The binding site on this HMA domain-containing protein posed a mixed chemical problem. Acidic and basic side chains lay among aromatic and aliphatic ones, across a helix and a strand edge, so a nanobody had to accommodate charges, nonpolar surface and exposed backbone together. All structures and binding outcomes here are predictions, with no experimental measurements behind them.

Target sequence: MSTQKFKTNIKCGGCISTVTPVLDKTPGIYKWEVDTNNPDKILTIEGDATSEAVIKAVQGAGFTATELKD

Starting nanobody: QVQLVESGGGLVQAGGSLRLSCAASGRTDSIYKMGWFRQAPGKERESVAAINWSDGTTHYADSVKGRFTISRDNSKNTVYLQMNSLKPEDTAVYYCAALERLFGDSYRTKEYWGQGTQVTVSS

Folding the sequences together gives this model.
């Protein structure tokens, strides 16, 4: 299991409601959180999904995600 | 708030089967996912299987696909892990986990863990 972080444009509660069903059903995403108080709207993912799969899921919900590498 | 109790672990010969159970109790209304993890001595804890509460979709680690099946019993708030064709490499402490979604401006999750149940597969 790995932890991945992404810069996103998921700005508000309405955006969270839209992205929630997509992320919850994405294979390989065990746990996710969005810190909308952070200027970069950091999405944190735990699981074995690839960064590409996470980005595709976020894009499918109508938002953007860019992987943040340590 | 939420308590998880595992059962069903034990010693089994290679090629054998075991069924693990995890009962969730307490305030379970906000639980949206449950899963099984395992940790072998000297190794990192790894995900084995997970199931979403809302639609029942499942996910499996590649090492267990085709051999393990996660399922749920909605009436009991219980998840099961059916482990077939067991290998010595499956020897580990198996943990049940549950995720609760905490609402607010920043959506967060809280993890709950069971005590673990030992599974030992002899060759």
């Amino acid at each position: 299991m790995s932890t991945q972080k992404f810069k996103t444009n998921i700005k508000c509660g309405g955006c969270i409601s839209t992205v929630t069903p997509v992320l919850d059903k994405t294979p390989g995403i065990y746990k996710w959180e969005v810190d909308t108080n952070n200027p970069d709207k950091i999405l944190t993912i735990e699981g074995d999904a690839t960064s590409e799969a996470v980005i595709k899921a976020v894009q499918g919900a109508g938002f953007t995600a860019t992987e943040l590498k340590d | 708030q939420v308590q998880l109790v595992e059962s069903g672990g034990g010693l089994v010969q290679a090629g054998g089967s075991l069924r693990l159970s995890c009962a969730a109790s307490g305030r379970t209304d906000s639980i949206y996912k449950m899963g099984w993890f395992r940790q072998a001595p000297g190794k990192e804890r790894e995900s084995v299987a997970a199931i979403n509460w809302s639609d029942g979709t499942t996910h499996y680690a590649d090492s267990v696909k085709g051999r393990f099946t996660i399922s749920r019993d909605n009436s009991k708030n219980t998840v099961y892990l059916q482990m077939n064709s067991l290998k010595p490499e499956d020897t580990a402490v198996y943990y049940c986990a549950a995720l609760e979604r905490l609402f607010g401006d920043s959506y967060r999750t809280k993890e709950y863990w069971g005590q673990g149940t030992q599974v030992t597969v002899s060759s």

Residues are numbered sequentially along each chain, not by an antibody scheme, and all mutations are in the nanobody. In the starting model, CDR3 ran along the target strand bearing K31 and E33, while CDR1 and CDR2 faced target D24 through Y30. Each mutant was compared with the template, the best design up to that point.

R108S+T109N, in CDR3, left predicted affinity about unchanged. R108 had formed a salt bridge with target E33, and T109 had rested on target K31 and hydrogen-bonded to E33 through its backbone. The mutant could not be placed reliably, so the tie was weak evidence of tolerance, and the template stayed.

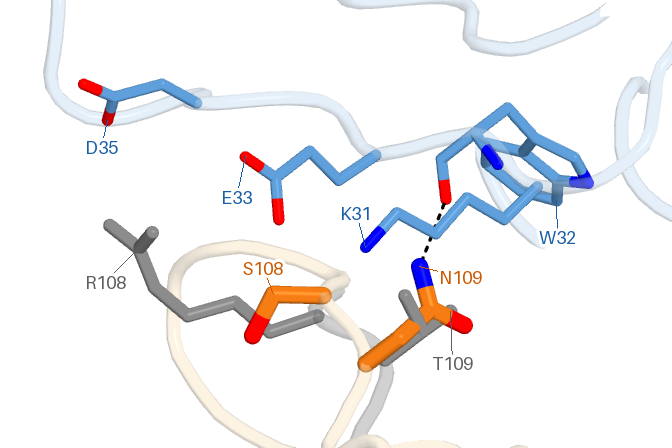
R108S+T109N near target K31, W32, E33 and D35, with old side chains gray, new ones orange and target residues blue. Each close-up shows one of several predicted models, with close polar atoms joined by dashes; the text goes by what most predictions agree on, which may be fewer bonds.

R101H was computed to be neutral. This CDR3 arginine had formed a salt bridge with target D24 and touched target W32. Histidine hydrogen-bonded to D24 instead and lay against target T20 and W32, perhaps offsetting the lost charge pair. Arginine was retained.

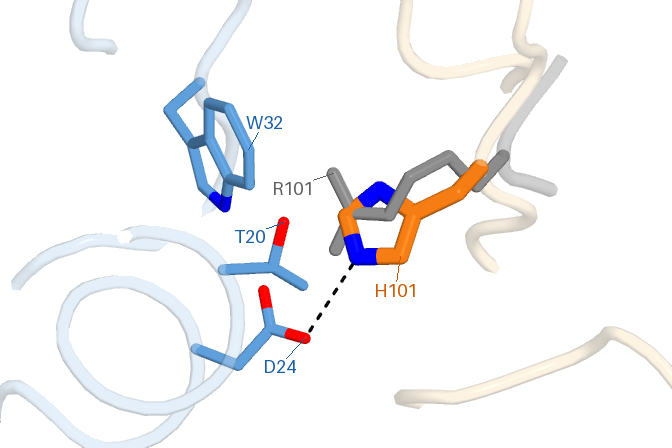
R101H beside target T20, D24 and W32.

With N52L+T109V, predicted affinity rose sharply. In CDR2, N52 had hydrogen-bonded to the backbone of target D24, whereas leucine packed against target D24 and K25. V109 kept threonine's backbone bond and covered target E33 as well as K31. Nearby, nanobody D55 gained a salt bridge with target K25. Charged side chains have nonpolar stems, and covering these plausibly helped, although the credit could not be divided. This mutant became the template.

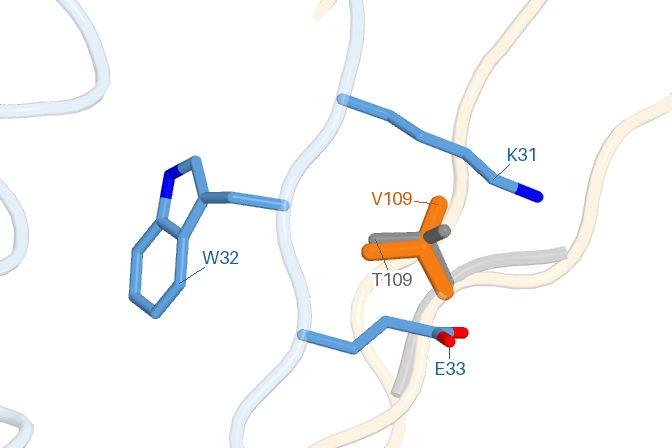
T109V against target K31, W32 and E33.

The modelled interface improved with K33R+S54D+T57F. In CDR1, arginine preserved lysine's hydrogen bonds to the backbone of target I29 and Y30 and packed on Y30. In CDR2, position 54 made no lasting contact either way, while F57 lay against target K25, which threonine had only grazed. Nanobody H59 also gained a bond to the target D24 backbone, and R108 a salt bridge to target D35. All three mutations were carried forward, their individual shares unresolved.

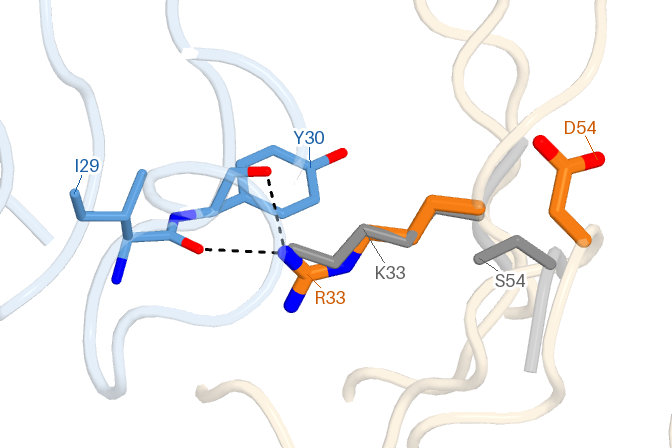
K33R+S54D, shown with target I29 and Y30.

S30N+W53I+F57Y made little difference to predicted affinity. Nanobody positions 30 and 53 had no persistent target contact before or after, and tyrosine met target K25 as phenylalanine had. The extra hydroxyl appeared to be tolerated, and the template stood.

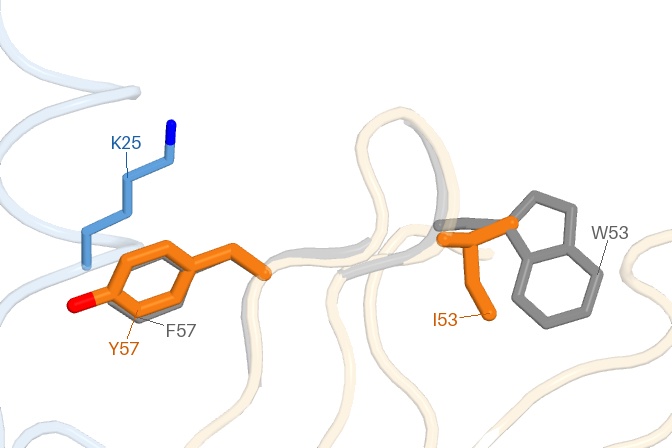
F57Y+W53I, shown with target K25.

F57H+V109I was computed to be strongly unfavorable and was dropped. Histidine still touched target K25, and isoleucine kept valine's contacts with target K31 and E33, so the contacts did not explain the loss. A more polar ring at 57 or extra bulk at 109 were possible causes.

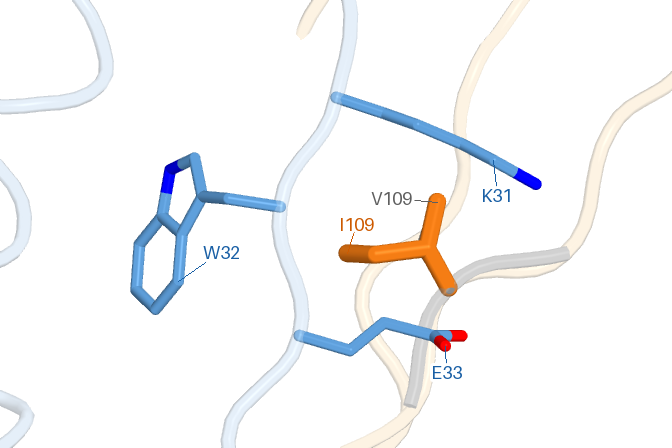
V109I alongside target K31, W32 and E33.

Predicted affinity fell steeply with L52N+F57T+V109S. N52 again bonded to the target D24 backbone in place of leucine's packing, and T57 scarcely reached target K25. S109 still touched target K31 but lost both the packing and the backbone bond to target E33. Three nonpolar contacts had given way to small polar groups, which apparently could not compensate. The template was kept.

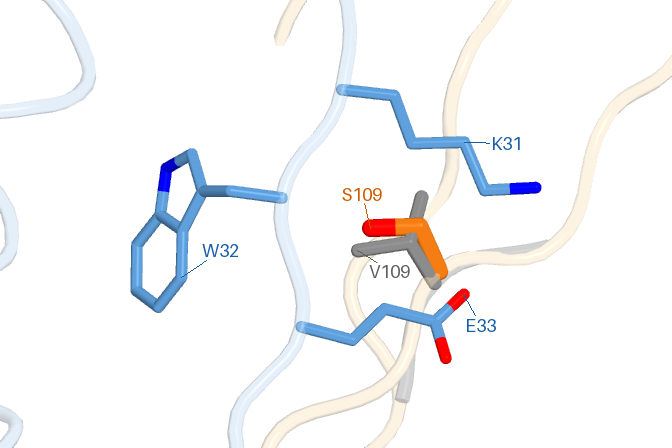
V109S with target K31, W32 and E33.

F57L+S106I gave a much lower predicted affinity and was set aside. Leucine still met target K25, but nanobody L52 no longer did. In CDR3, isoleucine pressed against target D35 where serine had hydrogen-bonded to it, and nanobody R108 lost its salt bridge to that residue. Crowding a carboxylate while removing its polar partners was a plausible cost, though F57L may have contributed.

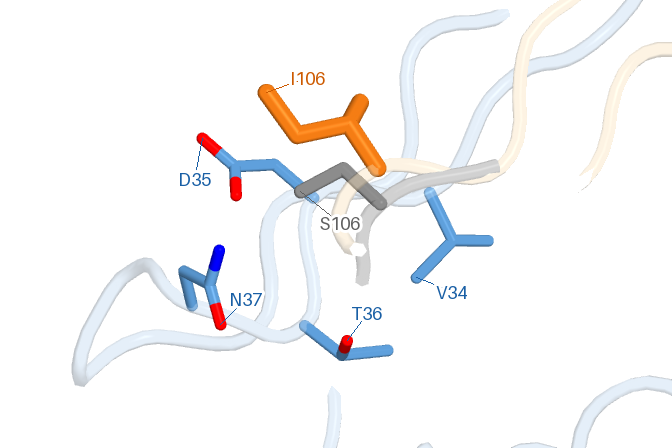
S106I near target V34, D35, T36 and N37.

The modelled interface deteriorated badly with H59R+R101S+E111R. In the template, H59 had contacted target D24 and K25, R101 had paired with D24, and E111 in CDR3 had bonded to target Y30 and paired with target K31. No reliable pose emerged for the mutant, which was discarded. Removing two salt bridges and putting a positive charge near K31 offered a possible explanation.

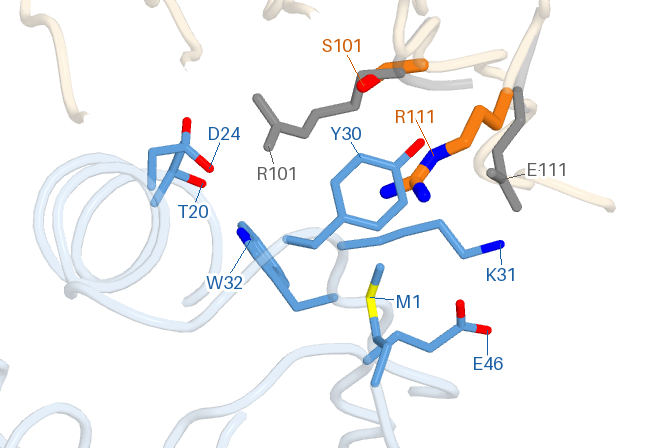
E111R+R101S laid onto the template's pose, with target residues including D24, Y30, K31 and E46.

R108G lowered predicted affinity. Arginine had packed on target E33 and paired with target D35; glycine hardly reached E33, and neighboring V109 lost its packing and backbone bond there too. Since the earlier mutant containing R108S had tied, albeit with an uncertain pose, glycine's flexibility may have mattered alongside the missing charge. R108 stayed.

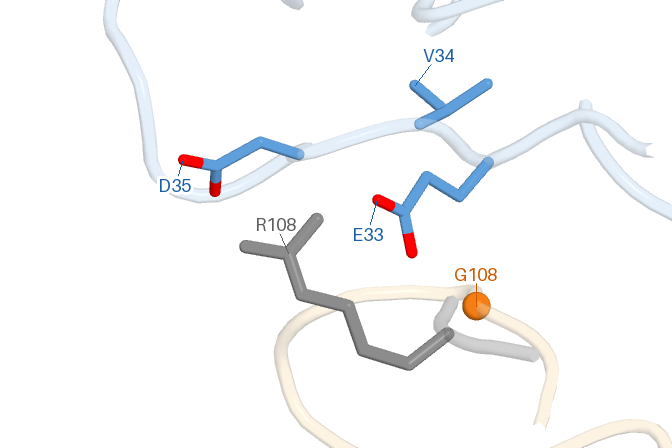
R108G next to target E33, V34 and D35.

D105E was computed to be favorable. Like aspartate, this CDR3 glutamate hydrogen-bonded through its backbone to target T36, but it added a bond to target N37. One more methylene presumably gave it the necessary reach without altering the charge. The mutation entered the template.

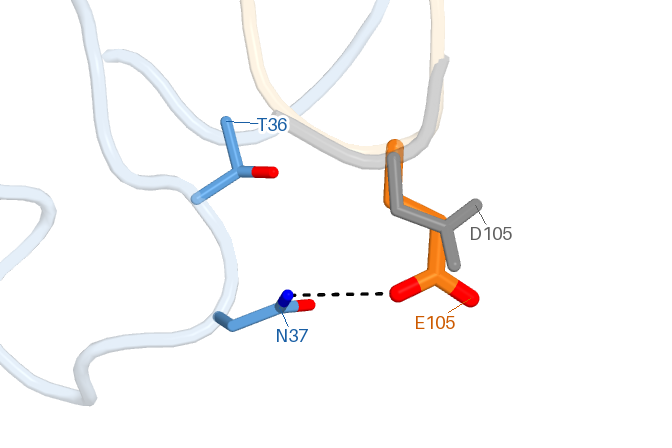
D105E beside target T36 and N37.

For R33G+S106N, predicted affinity was far lower. R33 had held the backbone of target I29 and Y30, and S106 had by now formed hydrogen bonds with both target D35 and T36. Glycine has no side chain to replace arginine's, and asparagine may have been too large for serine's place. Without a dependable pose these remained guesses, and neither mutation was kept.

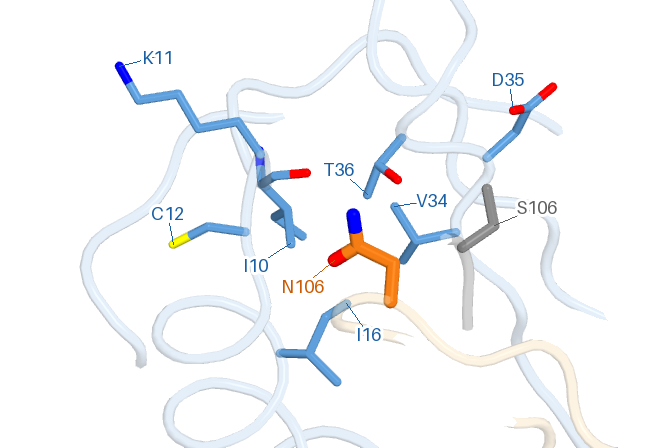
S106N laid onto the template's pose, with target residues including V34, D35 and T36.

Y32V+E111R also caused a large fall in predicted affinity, leaving the template in place. Y32 in CDR1 had rested on target D24, and E111 had paired with target K31. The mutant's pose was uncertain. Although E111 lay near the like charge of target E46, both mutants reversing its charge fared poorly, suggesting that K31 mattered more; neither tested the reversal alone.

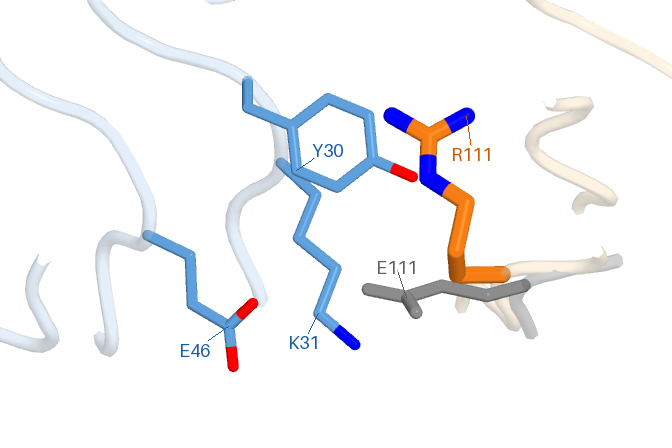
E111R laid onto the template's pose, with target Y30, K31 and E46.

L52Y+Y107W+V109Y proved highly unfavorable in the computation and was abandoned. Besides the packing at 52 and 109, the template had Y107 of CDR3 against target I16 and W32, with a backbone-to-backbone bond to target V34. Enlarging all three side chains may have overfilled the interface, but no trustworthy pose was available to show this.

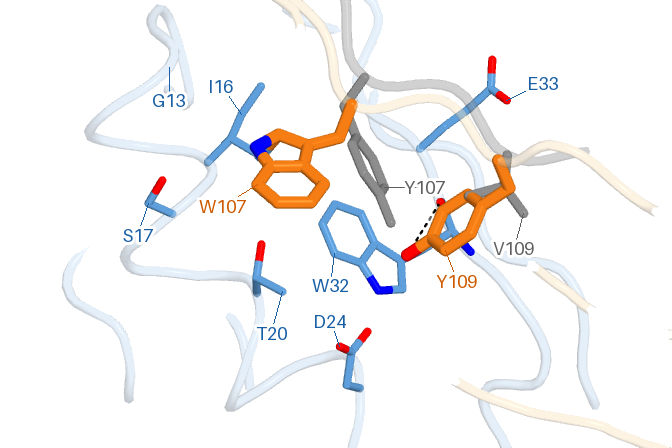
Y107W+V109Y among target residues including I16, T20, W32 and E33.

Predicted affinity rose with W53I+L102I+F103Y. None of these positions had held a lasting target contact, and afterward only Y103, in CDR3, brushed target I16. Nanobody Y107 gained packing on target E33, while R108 lost some on target D35. These small shifts did not clearly account for the gain, which might have reflected loop shape. The mutant became the template.

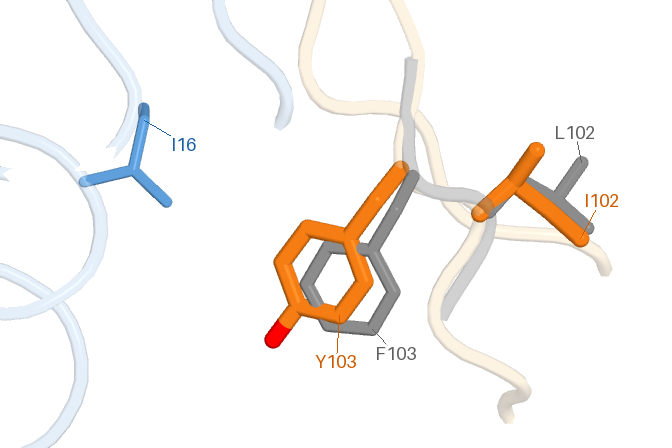
F103Y+L102I, shown with target I16.

With V109S alone, the modelled interface deteriorated markedly. Serine still touched target K31 and bonded to the target W32 backbone, but valine's packing and backbone bond at target E33 disappeared. Nanobody S106 and Y107 lost contacts too. This suggested that the compact, branched valine helped seat the surrounding CDR3 segment, and it was retained.

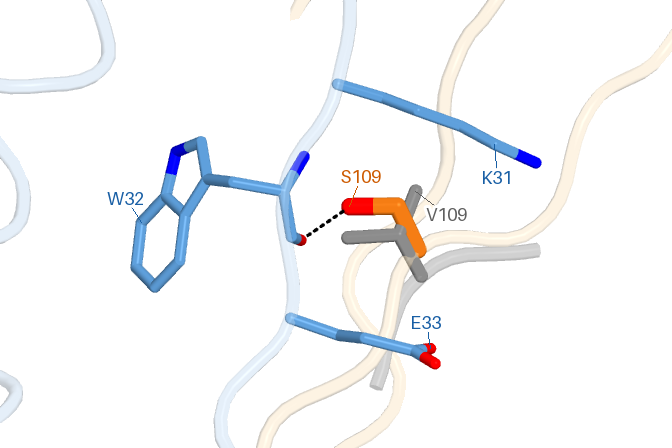
V109S facing target K31, W32 and E33.

E105A+S106L+R108T sent predicted affinity sharply down and was not adopted. Alanine lost the bonds to target T36 and N37, and leucine touched target D35 without serine's hydrogen bonds. Threonine bonded to target E33 but replaced neither of arginine's salt bridges, to E33 and D35. Nanobody V109 also lost its backbone bond. Stripping so many polar interactions from one stretch probably explained the result.

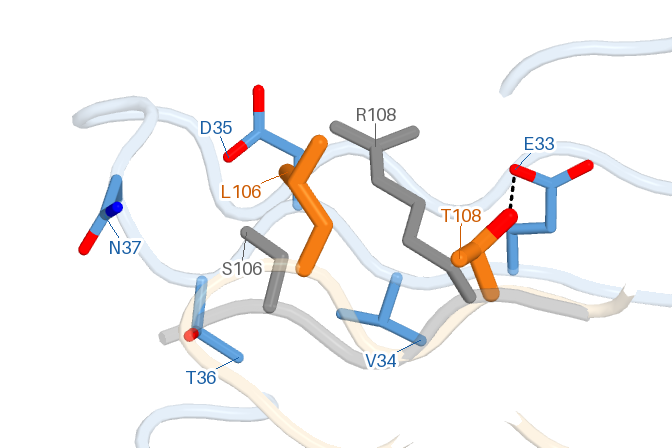
S106L+R108T along target E33 through N37.

Predicted affinity was much lower for F57W+L99Q+R108Y, so the template held. Tryptophan still lay on target K25, but nanobody H59 shifted from target D24 and K25 to P27. In CDR3, Q99 gained hydrogen bonds to target Y30 while losing leucine's packing on target K31. Y108 touched target E33 without any salt bridge. The new bonds apparently did not repay these combined losses.

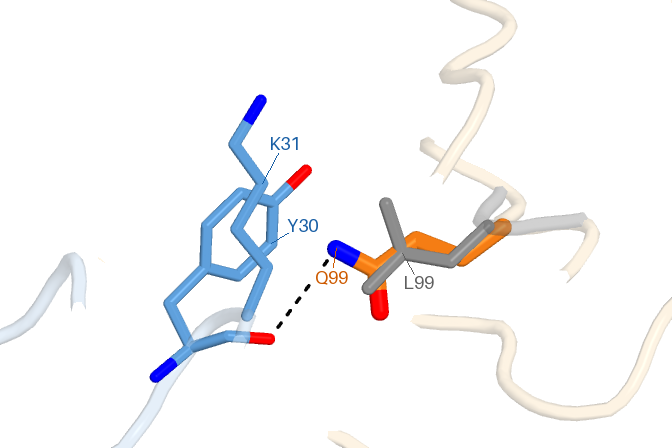
L99Q beside target Y30 and K31.

The best design overall carried K33R+N52L+W53I+S54D+T57F+L102I+F103Y+D105E+T109V. Its predicted affinity was far higher than the starting nanobody's, and its interface was modelled with confidence.

Final nanobody: QVQLVESGGGLVQAGGSLRLSCAASGRTDSIYRMGWFRQAPGKERESVAAILIDDGFTHYADSVKGRFTISRDNSKNTVYLQMNSLKPEDTAVYYCAALERIYGESYRVKEYWGQGTQVTVSS

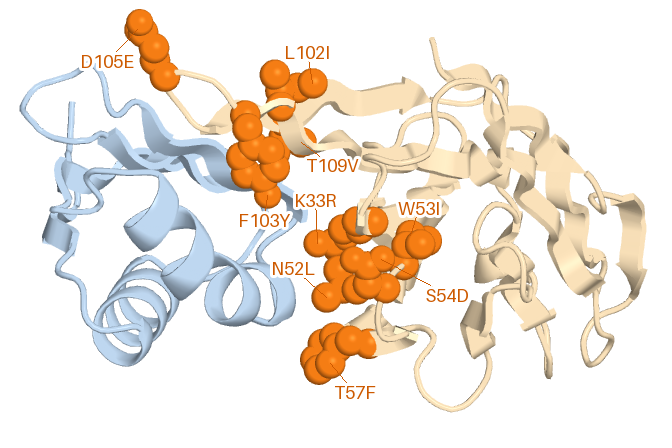
The whole final complex, with the target pale blue, the nanobody pale orange and side chains that differ from the start as orange spheres.

The predictions favored a binder that covered the stems of this target's charged side chains while pairing their tips. At the target's D24 and K25, that meant leucine at nanobody position 52, phenylalanine or tyrosine at 57, and D55 and R101 as charge partners, with histidine tolerated at 101. Along the target strand, it meant R33 bonding to the backbone, L99 and Y107 packing, a compact valine at 109 and an acid at 111 facing target K31. Around target E33 through N37, the models preferred glutamate at 105, a small hydroxyl at 106 and arginine at 108.

The clearest changes to avoid were serine at 109 and glycine at 108, each computed to be unfavorable on its own. Larger residues at 106 or 109, histidine, leucine or tryptophan at 57, and a positive charge at 111 were also disfavored by the predictions, though only in combination with other mutations.